Interviewer: The target is tRNA-dihydrouridine synthase from Bacillota, possibly a single domain of it: MKTYFEKGYIPERPTLQDMVEVMLRHARMMVQYKGEFTGIHEMRKHVAWYTGGYPNSSKLRDEVNHVESMEELEQLLRSWQRHQ

The starting antibody Fv, numbered sequentially along each chain, is: VH: DVQLQESGPSLVKPSQTLSLTCSVTGDSSRLGYWSWIRKFPGNRLEYMGYVSLTGDTNYNPSLKSRISITRDTSKNQYYLDLNSVTTEDTATYYCANVHRGYWGQGTLVTVSA VL: DIVLTQSPATLSVTPGNSVSLSCRASQSSFNPYHWYQQKSHESPRLLIKFAAILHSGIPSRFSGSGSGTDFTLSINSVETEDFGMYFCQQNSGGLITFGGGTKLEIK

A model of the two together, with the target as the first chain:
């Protein structure tokens, strides 16, 4: 409320879509710097961090342990986003 | 390039334990989950469970009291033990890494008196 | 437990024609869906991962789509080597469920 009146607009709130885009950017950086195998495997714990407290986050954590590529990660996260 | 091969008996008597071995060759360092799947007469597929590189297991609840999946990392081998078999356990048994699409050739096991 | 119902059970097609195979889940889920082919006396062959990702080495005439409860495998211009069984599969935290299969046969 206060921010809107001070700036003359409603600030964009972080959305689930915004968070998914941040996770995907983070994953692409990990893959770029550490390679796809290491980057995707390390990204599994970060996904748990980003999604903690959302519905179905424990199921998502379980599924991400079976992801092996950047393309698979993106499809999983977008499917999870759509299901929310 | 990864290859999987199942081995073990083709005939098992009821009430005995069915024991199978999956031998893995090639570069399997990127494969974290090793599964057993069976195909019944009539083409129905049933997932049985997995063992991970860290030794974690996850079993189909319908088999939970009878199944054990173990590994020997020094031999790059993975094992299925299914206790107290009946004729309903007659199937072709596959070992696989399902996520990467690597499957063994399958081995038919018949349970018959 | 999610039940995967595949239809039709058998699909007869003349080579060169296109087909679609259906997989319906008993409940909606974000969990990934995959498609396999199995020919007589062969091991299952992974075709499609995560509903739509073509597996390495699979011809581009295969494609997948769908979300929620309804998933489709499409084959554009069926070839003679495409006949066999097709299974959908869903992962749920390491538990895997297969559909009952669709037999694709020559008309």
């Amino acid at each position: 409320m206060k921010t809107y009146f001070e700036k003359g607009y409603i600030p964009e709130r972080p959305t689930l879509q915004d968070m998914v885009e941040v996770m995907l950017r983070h994953a692409r950086m990990m893959v770029q710097y550490k390679g796809e195998f290491t980057g995707i495997h390390e990204m599994r714990k970060h996904v748990a961090w980003y999604t903690g407290g959302y519905p179905n986050s424990s199921k998502l954590r379980d599924e991400v342990n079976h992801v092996e590529s950047m393309e698979e990660l993106e499809q999983l996260l977008r499917s999870w986003q759509r299901h929310q | 390039d990864v290859q999987l091969q199942e081995s073990g008996p083709s005939l098992v008597k009821p009430s005995q334990t069915l024991s199978l071995t999956c031998s893995v060759t090639g570069d399997s360092s990127r494969l974290g989950y090793w599964s057993w799947i069976r195909k019944f007469p009539g083409n129905r597929l049933e997932y049985m469970g997995y063992v991970s590189l860290t030794g974690d297991t996850n079993y189909n609840p319908s088999l939970k009291s009878r199944i054990s999946i173990t590994r020997d990392t020094s031999k790059n081998q993975y094992y299925l033990d299914l206790n107290s078999v009946t004729t309903e356990d007659t199937a072709t048994y596959y070992c696989a890494n399902v996520h990467r699409g690597y499957w063994g050739q399958g081995t038919l096991v018949t349970v018959s008196a | 437990d999610i039940v995967l119902t595949q239809s039709p059970a058998t699909l007869s097609v003349t080579p060169g024609n296109s087909v679609s195979l259906s997989c319906r889940a008993s409940q909606s889920s974000f969990n990934p869906y995959h498609w396999y082919q199995q020919k007589s006396h062969e091991s299952p062959r992974l075709l499609i991962k995560f509903a739509a990702i073509l597996h390495s080495g699979i011809p581009s005439r295969f494609s997948g789509s769908g979300s929620g409860t309804d998933f489709t495998l499409s084959i554009n211009s069926v070839e003679t080597e495409d006949f066999g069984m097709y299974f959908c599969q869903q992962n749920s935290g390491g538990l895997i469920t297969f559909g009952g299969g669709t037999k694709l046969e020559i008309k």

Designer: All structures and binding effects here are computational predictions, with no experimental measurements behind them.

Interviewer: The first trial is light N91S, in CDR-L3, where Asn91 grazes the target's Glu63. Is binding tightened or loosened?

Designer: Tightened, by the look of the prediction, so it enters the working design. Ser91 still only grazes Glu63, but heavy Tyr33 gains a hydrogen bond to the target's Asn65 backbone. Any benefit may be indirect.

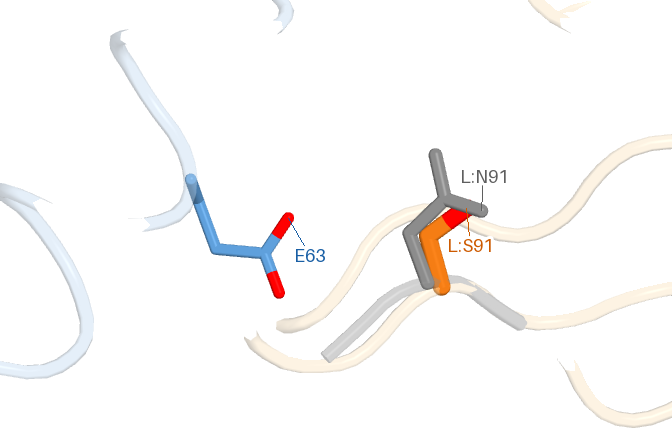
Light N91S beside Glu63, with the old side chain gray, the new one orange and the target blue. Dashes in these pictures mark polar contacts in a single prediction; the text goes by what most predictions agree on, which may be fewer bonds.

Interviewer: Heavy Gly32, in CDR-H1, brushes the target's Glu68. Is my colleague right that G32D binds more poorly than the working design?

Designer: No, it is predicted to bind more strongly, and it stays. Asp32 has no steady target contact, while the new Tyr33 hydrogen bond disappears and heavy Tyr50 leaves the target's His66. The contacts don't explain the gain; perhaps replacing a flexible glycine steadies the loop.

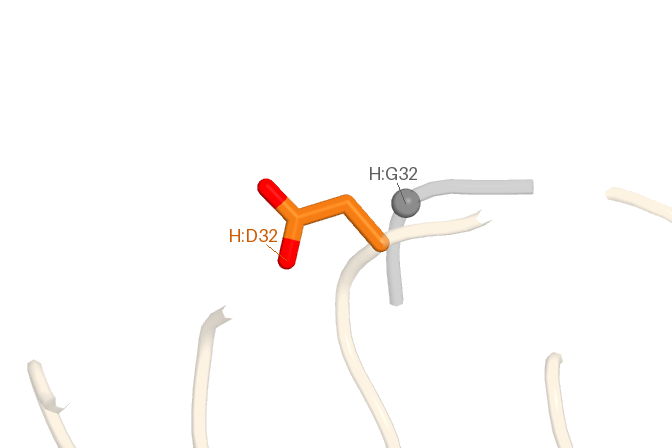
Heavy G32D, with no target residue near enough to draw.

Interviewer: Light Ser92, in CDR-L3, has a backbone hydrogen bond with the target's Glu63. Which direction does binding move with S92D?

Designer: Nowhere; the prediction stays flat, so Ser92 remains. Asp92 forms a salt bridge with the target's Lys59, and light Ser91 gains a hydrogen bond to Glu63. But the aspartate also sits near Glu63's negative charge, so attraction and repulsion may cancel.

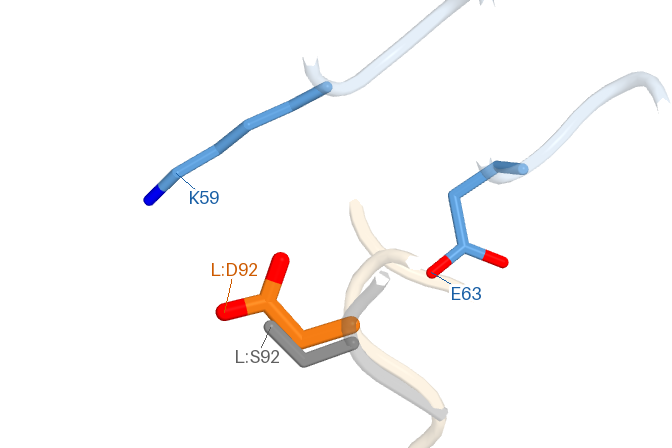
Light S92D with the target's Lys59 and Glu63.

Interviewer: Light Phe50, in CDR-L2, rests against the target's Val67, Glu72 and Gln75. Should F50K be considered a downgrade?

Designer: Yes, a large predicted downgrade, and it is dropped. The complex has no reliable modelled arrangement, so I can't describe new contacts. Lysine might seem suited to the nearby glutamate, but the site probably needs the ring's broad nonpolar surface.

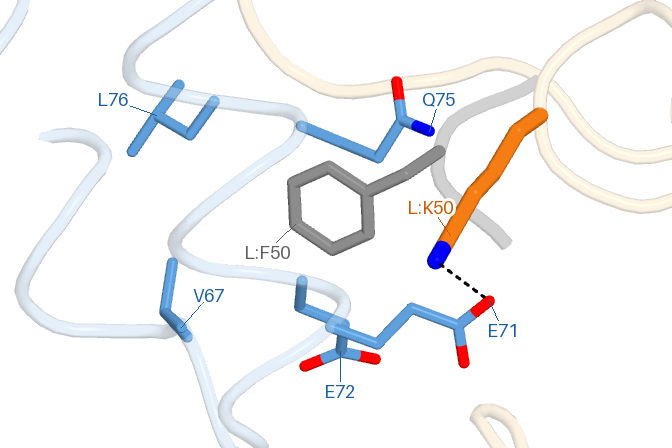
Light F50K with the target's Val67, Glu71, Glu72, Gln75 and Leu76.

Interviewer: Light Ile96, in CDR-L3, has no steady contact with the target. Does I96Y improve binding?

Designer: Yes, in the prediction, and it joins the working design. Tyr96 makes no steady contact either. However, heavy Tyr50 returns to the target's His66 and light Pro32 settles against its Leu76, although heavy His99 stops packing against His66. The larger ring may reposition neighbouring loops.

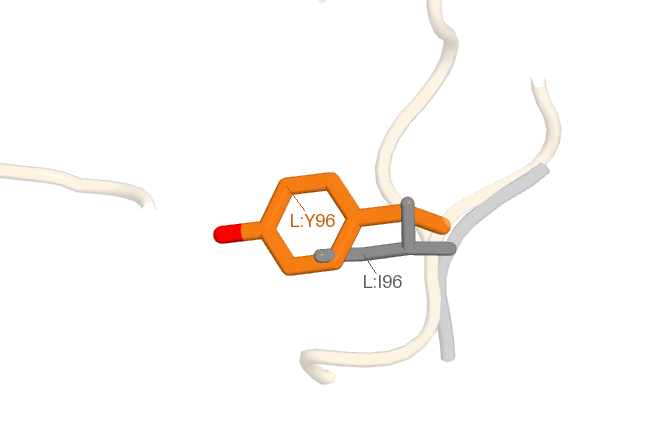
Light I96Y, with no target residue within drawing range.

Interviewer: Light Ser29, in CDR-L1, skims the target's Ser79 and His83. Does S29E tighten or loosen binding?

Designer: The model says it loosens, so we keep serine. Glu29 only brushes the target's Lys59 and His83, forming no salt bridge. Some packing appears elsewhere, but light Pro32 leaves Leu76 and heavy His99 loses a hydrogen bond to the target's Glu72. A longer, charged side chain may unsettle this loop.

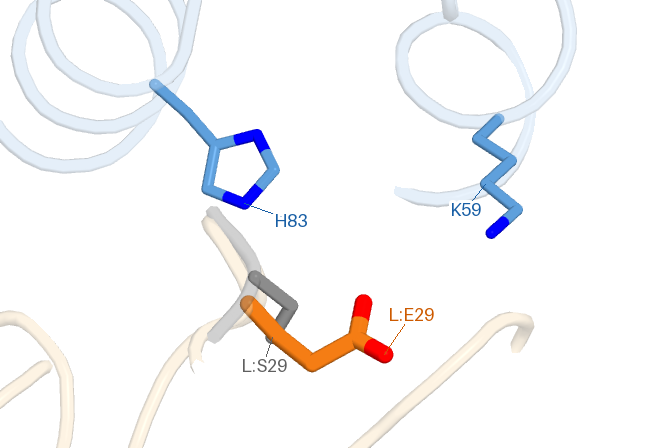
Light S29E with the target's Lys59 and His83.

Interviewer: Heavy Ser29, in CDR-H1, has no lasting target contact. My colleague thinks S29V binds more poorly. Is that true?

Designer: The prediction agrees with your colleague, so it is set aside. Val29 makes no steady contact, yet the interface shifts. Despite some new packing, heavy Arg30, Tyr50 and His99 lose contacts with the target's Phe37, His66 and Glu72, respectively, and heavy Asp32 nears the like-charged Glu68. The branched valine may alter the loop's shape.

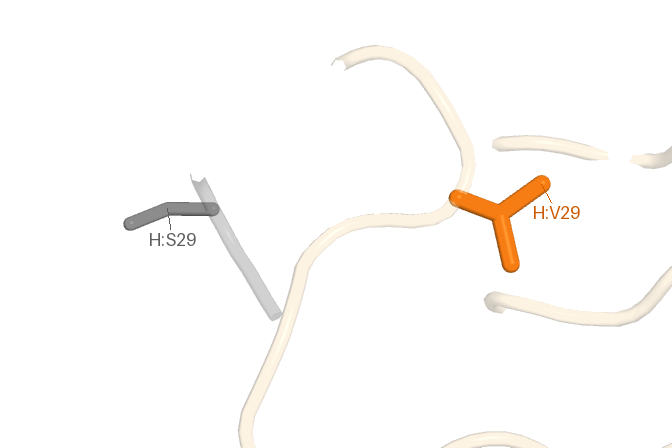
Heavy S29V, with the old binder overlaid on the new pose and no target residue close enough to show.

Interviewer: Light S92D comes up again, now with light Tyr96 present and Ser92 just grazing the target's Glu63. Which way does binding move?

Designer: Predicted binding stays level, and Ser92 stays too. Asp92 again pairs with Lys59 while sitting close to Glu63. Heavy Arg100 gains packing against the target's Glu68, but light Gly94 loses a backbone hydrogen bond to His66. The charges again seem to offset each other.

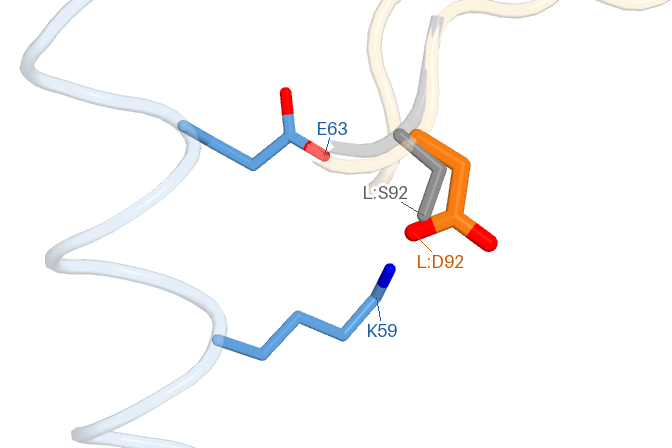
Light S92D in the updated design, with the target's Lys59 and Glu63.

Interviewer: Heavy Ser52, in CDR-H2, doesn't steadily touch the target. Is S52D a downgrade from the working design?

Designer: Yes, a computed downgrade, so it isn't kept. Asp52 has no steady contact either, and light Pro32 loses its packing against the target's Leu76. The contacts give no clear reason.

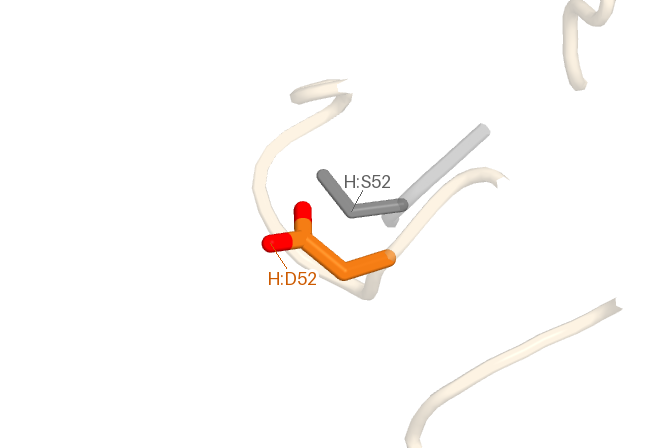
Heavy S52D, with no target residue near enough to appear.

Interviewer: Heavy Tyr33, in CDR-H1, lies against the target's His66. Does Y33R improve binding?

Designer: No, predicted binding becomes far worse, and tyrosine stays. Arg33 keeps the His66 packing, hydrogen-bonds to the target's Asn65 and His66, and forms a salt bridge with Glu68, but approaches its positive Arg44. The light chain gains polar contacts, while heavy Arg30, heavy Tyr50 and light Phe30 lose packing against Phe37, His66 and Asn56, respectively. Repulsion and lost packing probably outweigh the new bonds.

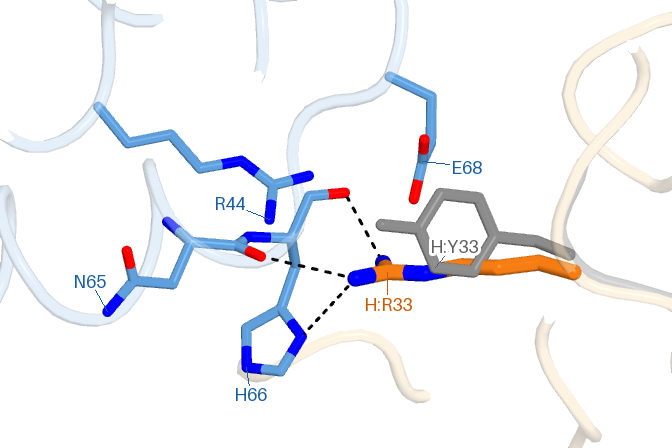
Heavy Y33R, with the old binder overlaid on the new pose, beside the target's Arg44, Asn65, His66 and Glu68.

Interviewer: Back at light Ser29, which skims the target's Ser79 and His83, is binding tightened or loosened by S29T?

Designer: Seemingly neither, as modelled, so the working design stands. Thr29 just brushes His83. Another small hydroxyl side chain probably leaves the loop much as it was.

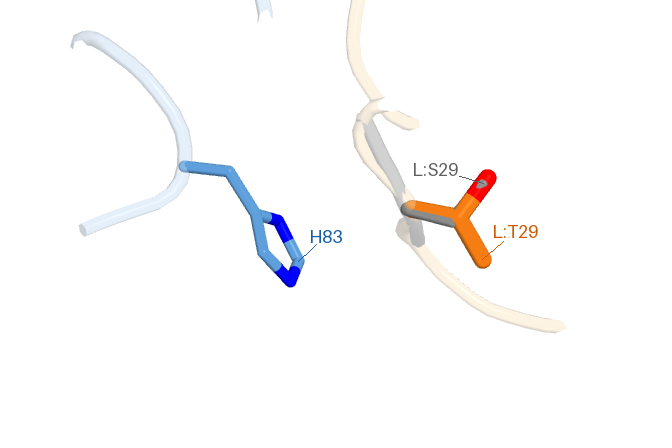
Light S29T with the target's His83.

Interviewer: Light Ser91 makes only glancing contact with the target's Glu63. Does S91Q bind more poorly, as my colleague suspects?

Designer: No, it is expected to bind more strongly, and it is carried forward. Gln91 hydrogen-bonds to Glu63. Glutamine carries asparagine's amide on a longer arm, which probably reaches a partner the original Asn91 only grazed.

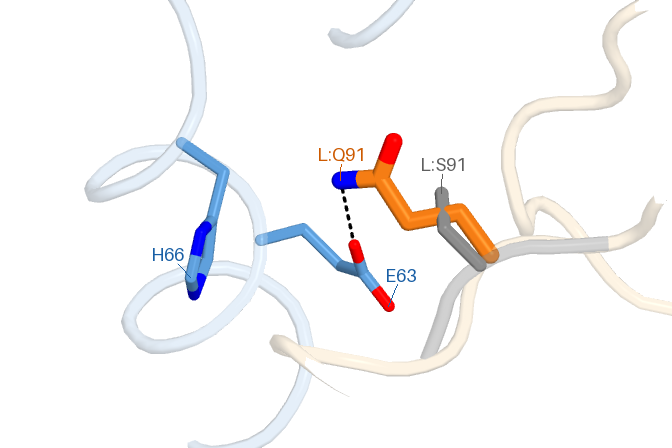
Light S91Q with the target's Glu63 and His66.

Interviewer: Light Ser29 now brushes only the target's His83. Which direction does binding take with S29P?

Designer: Steeply downward in the prediction, so it is discarded. Pro29 skims Ser79 and His83. Contacts appear elsewhere, but neighbouring light Phe30 loses packing against the target's Asn56 and Ser79, and light Lys49 loses its salt bridge with Glu72. Proline's constrained backbone may distort the loop that presents Phe30.

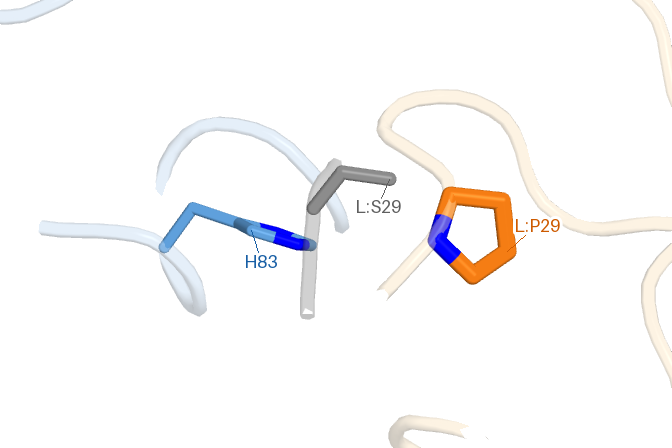
Light S29P with the target's His83.

Interviewer: Heavy Arg30, in CDR-H1, leans on the target's Phe37. Would you count R30Y as a downgrade?

Designer: No, it is predicted to be essentially a lateral move, and arginine remains. Tyr30 only grazes Phe37, while heavy Arg100 gains a salt bridge with the target's Glu68, which may compensate.

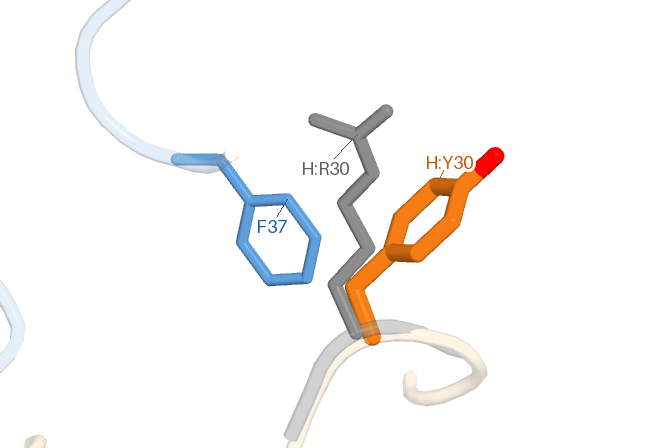
Heavy R30Y with the target's Phe37.

Interviewer: Light Phe30, in CDR-L1, nestles among the target's Asn56, Lys59, Leu60, Leu76, Ser79, Trp80 and His83, with a backbone hydrogen bond to Ser79. Does F30V improve binding?

Designer: No, it makes predicted binding far worse, and it is dropped. The model can't place this variant with confidence. Valine is nonpolar too, but probably too small to fill that pocket.

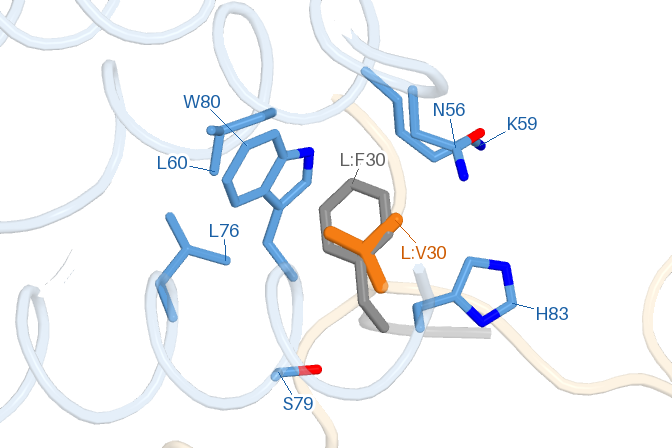
Light F30V with the target's Asn56, Lys59, Leu60, Leu76, Ser79, Trp80 and His83.

Interviewer: Which design comes out best overall?

Designer: The one carrying heavy G32D, light I96Y and light N91Q, reached through serine. It is predicted to bind far better than the start, with a confidently modelled interface. Its sequence is: VH: DVQLQESGPSLVKPSQTLSLTCSVTGDSSRLDYWSWIRKFPGNRLEYMGYVSLTGDTNYNPSLKSRISITRDTSKNQYYLDLNSVTTEDTATYYCANVHRGYWGQGTLVTVSA VL: DIVLTQSPATLSVTPGNSVSLSCRASQSSFNPYHWYQQKSHESPRLLIKFAAILHSGIPSRFSGSGSGTDFTLSINSVETEDFGMYFCQQQSGGLYTFGGGTKLEIK

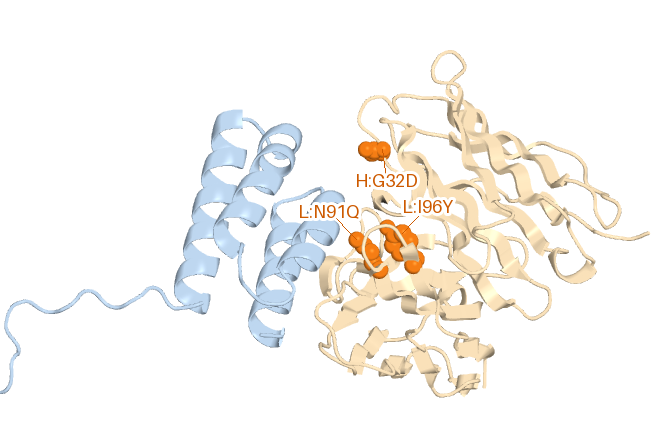
The final complex, with the target pale blue, the binder pale orange and the changed side chains as orange spheres.

Interviewer: What does this target want from a binder?

Designer: The predictions favor aromatic anchors: light Phe30 in the pocket around the target's Leu60, Leu76 and Trp80, light Phe50 against its Val67, Glu72 and Gln75, and heavy Tyr33 against its His66. Heavy Tyr50 and light Pro32 and Ile53 add packing. Around these, the model places polar partners: light Gln91 for the target's Glu63, light Lys49 and heavy His99 for its Glu72, and the light Gly93 and Gly94 backbones for its Glu63 and His66.

Away from direct contact, the predictions favor heavy Asp32, light Tyr96, serine at heavy 29 and 52, and serine or threonine at light 29. They argue against shrinking light Phe30, trading an anchoring ring for a charge, or putting glutamate or proline at light 29. A new salt bridge brings no predicted gain here when the same side chain also meets a like charge.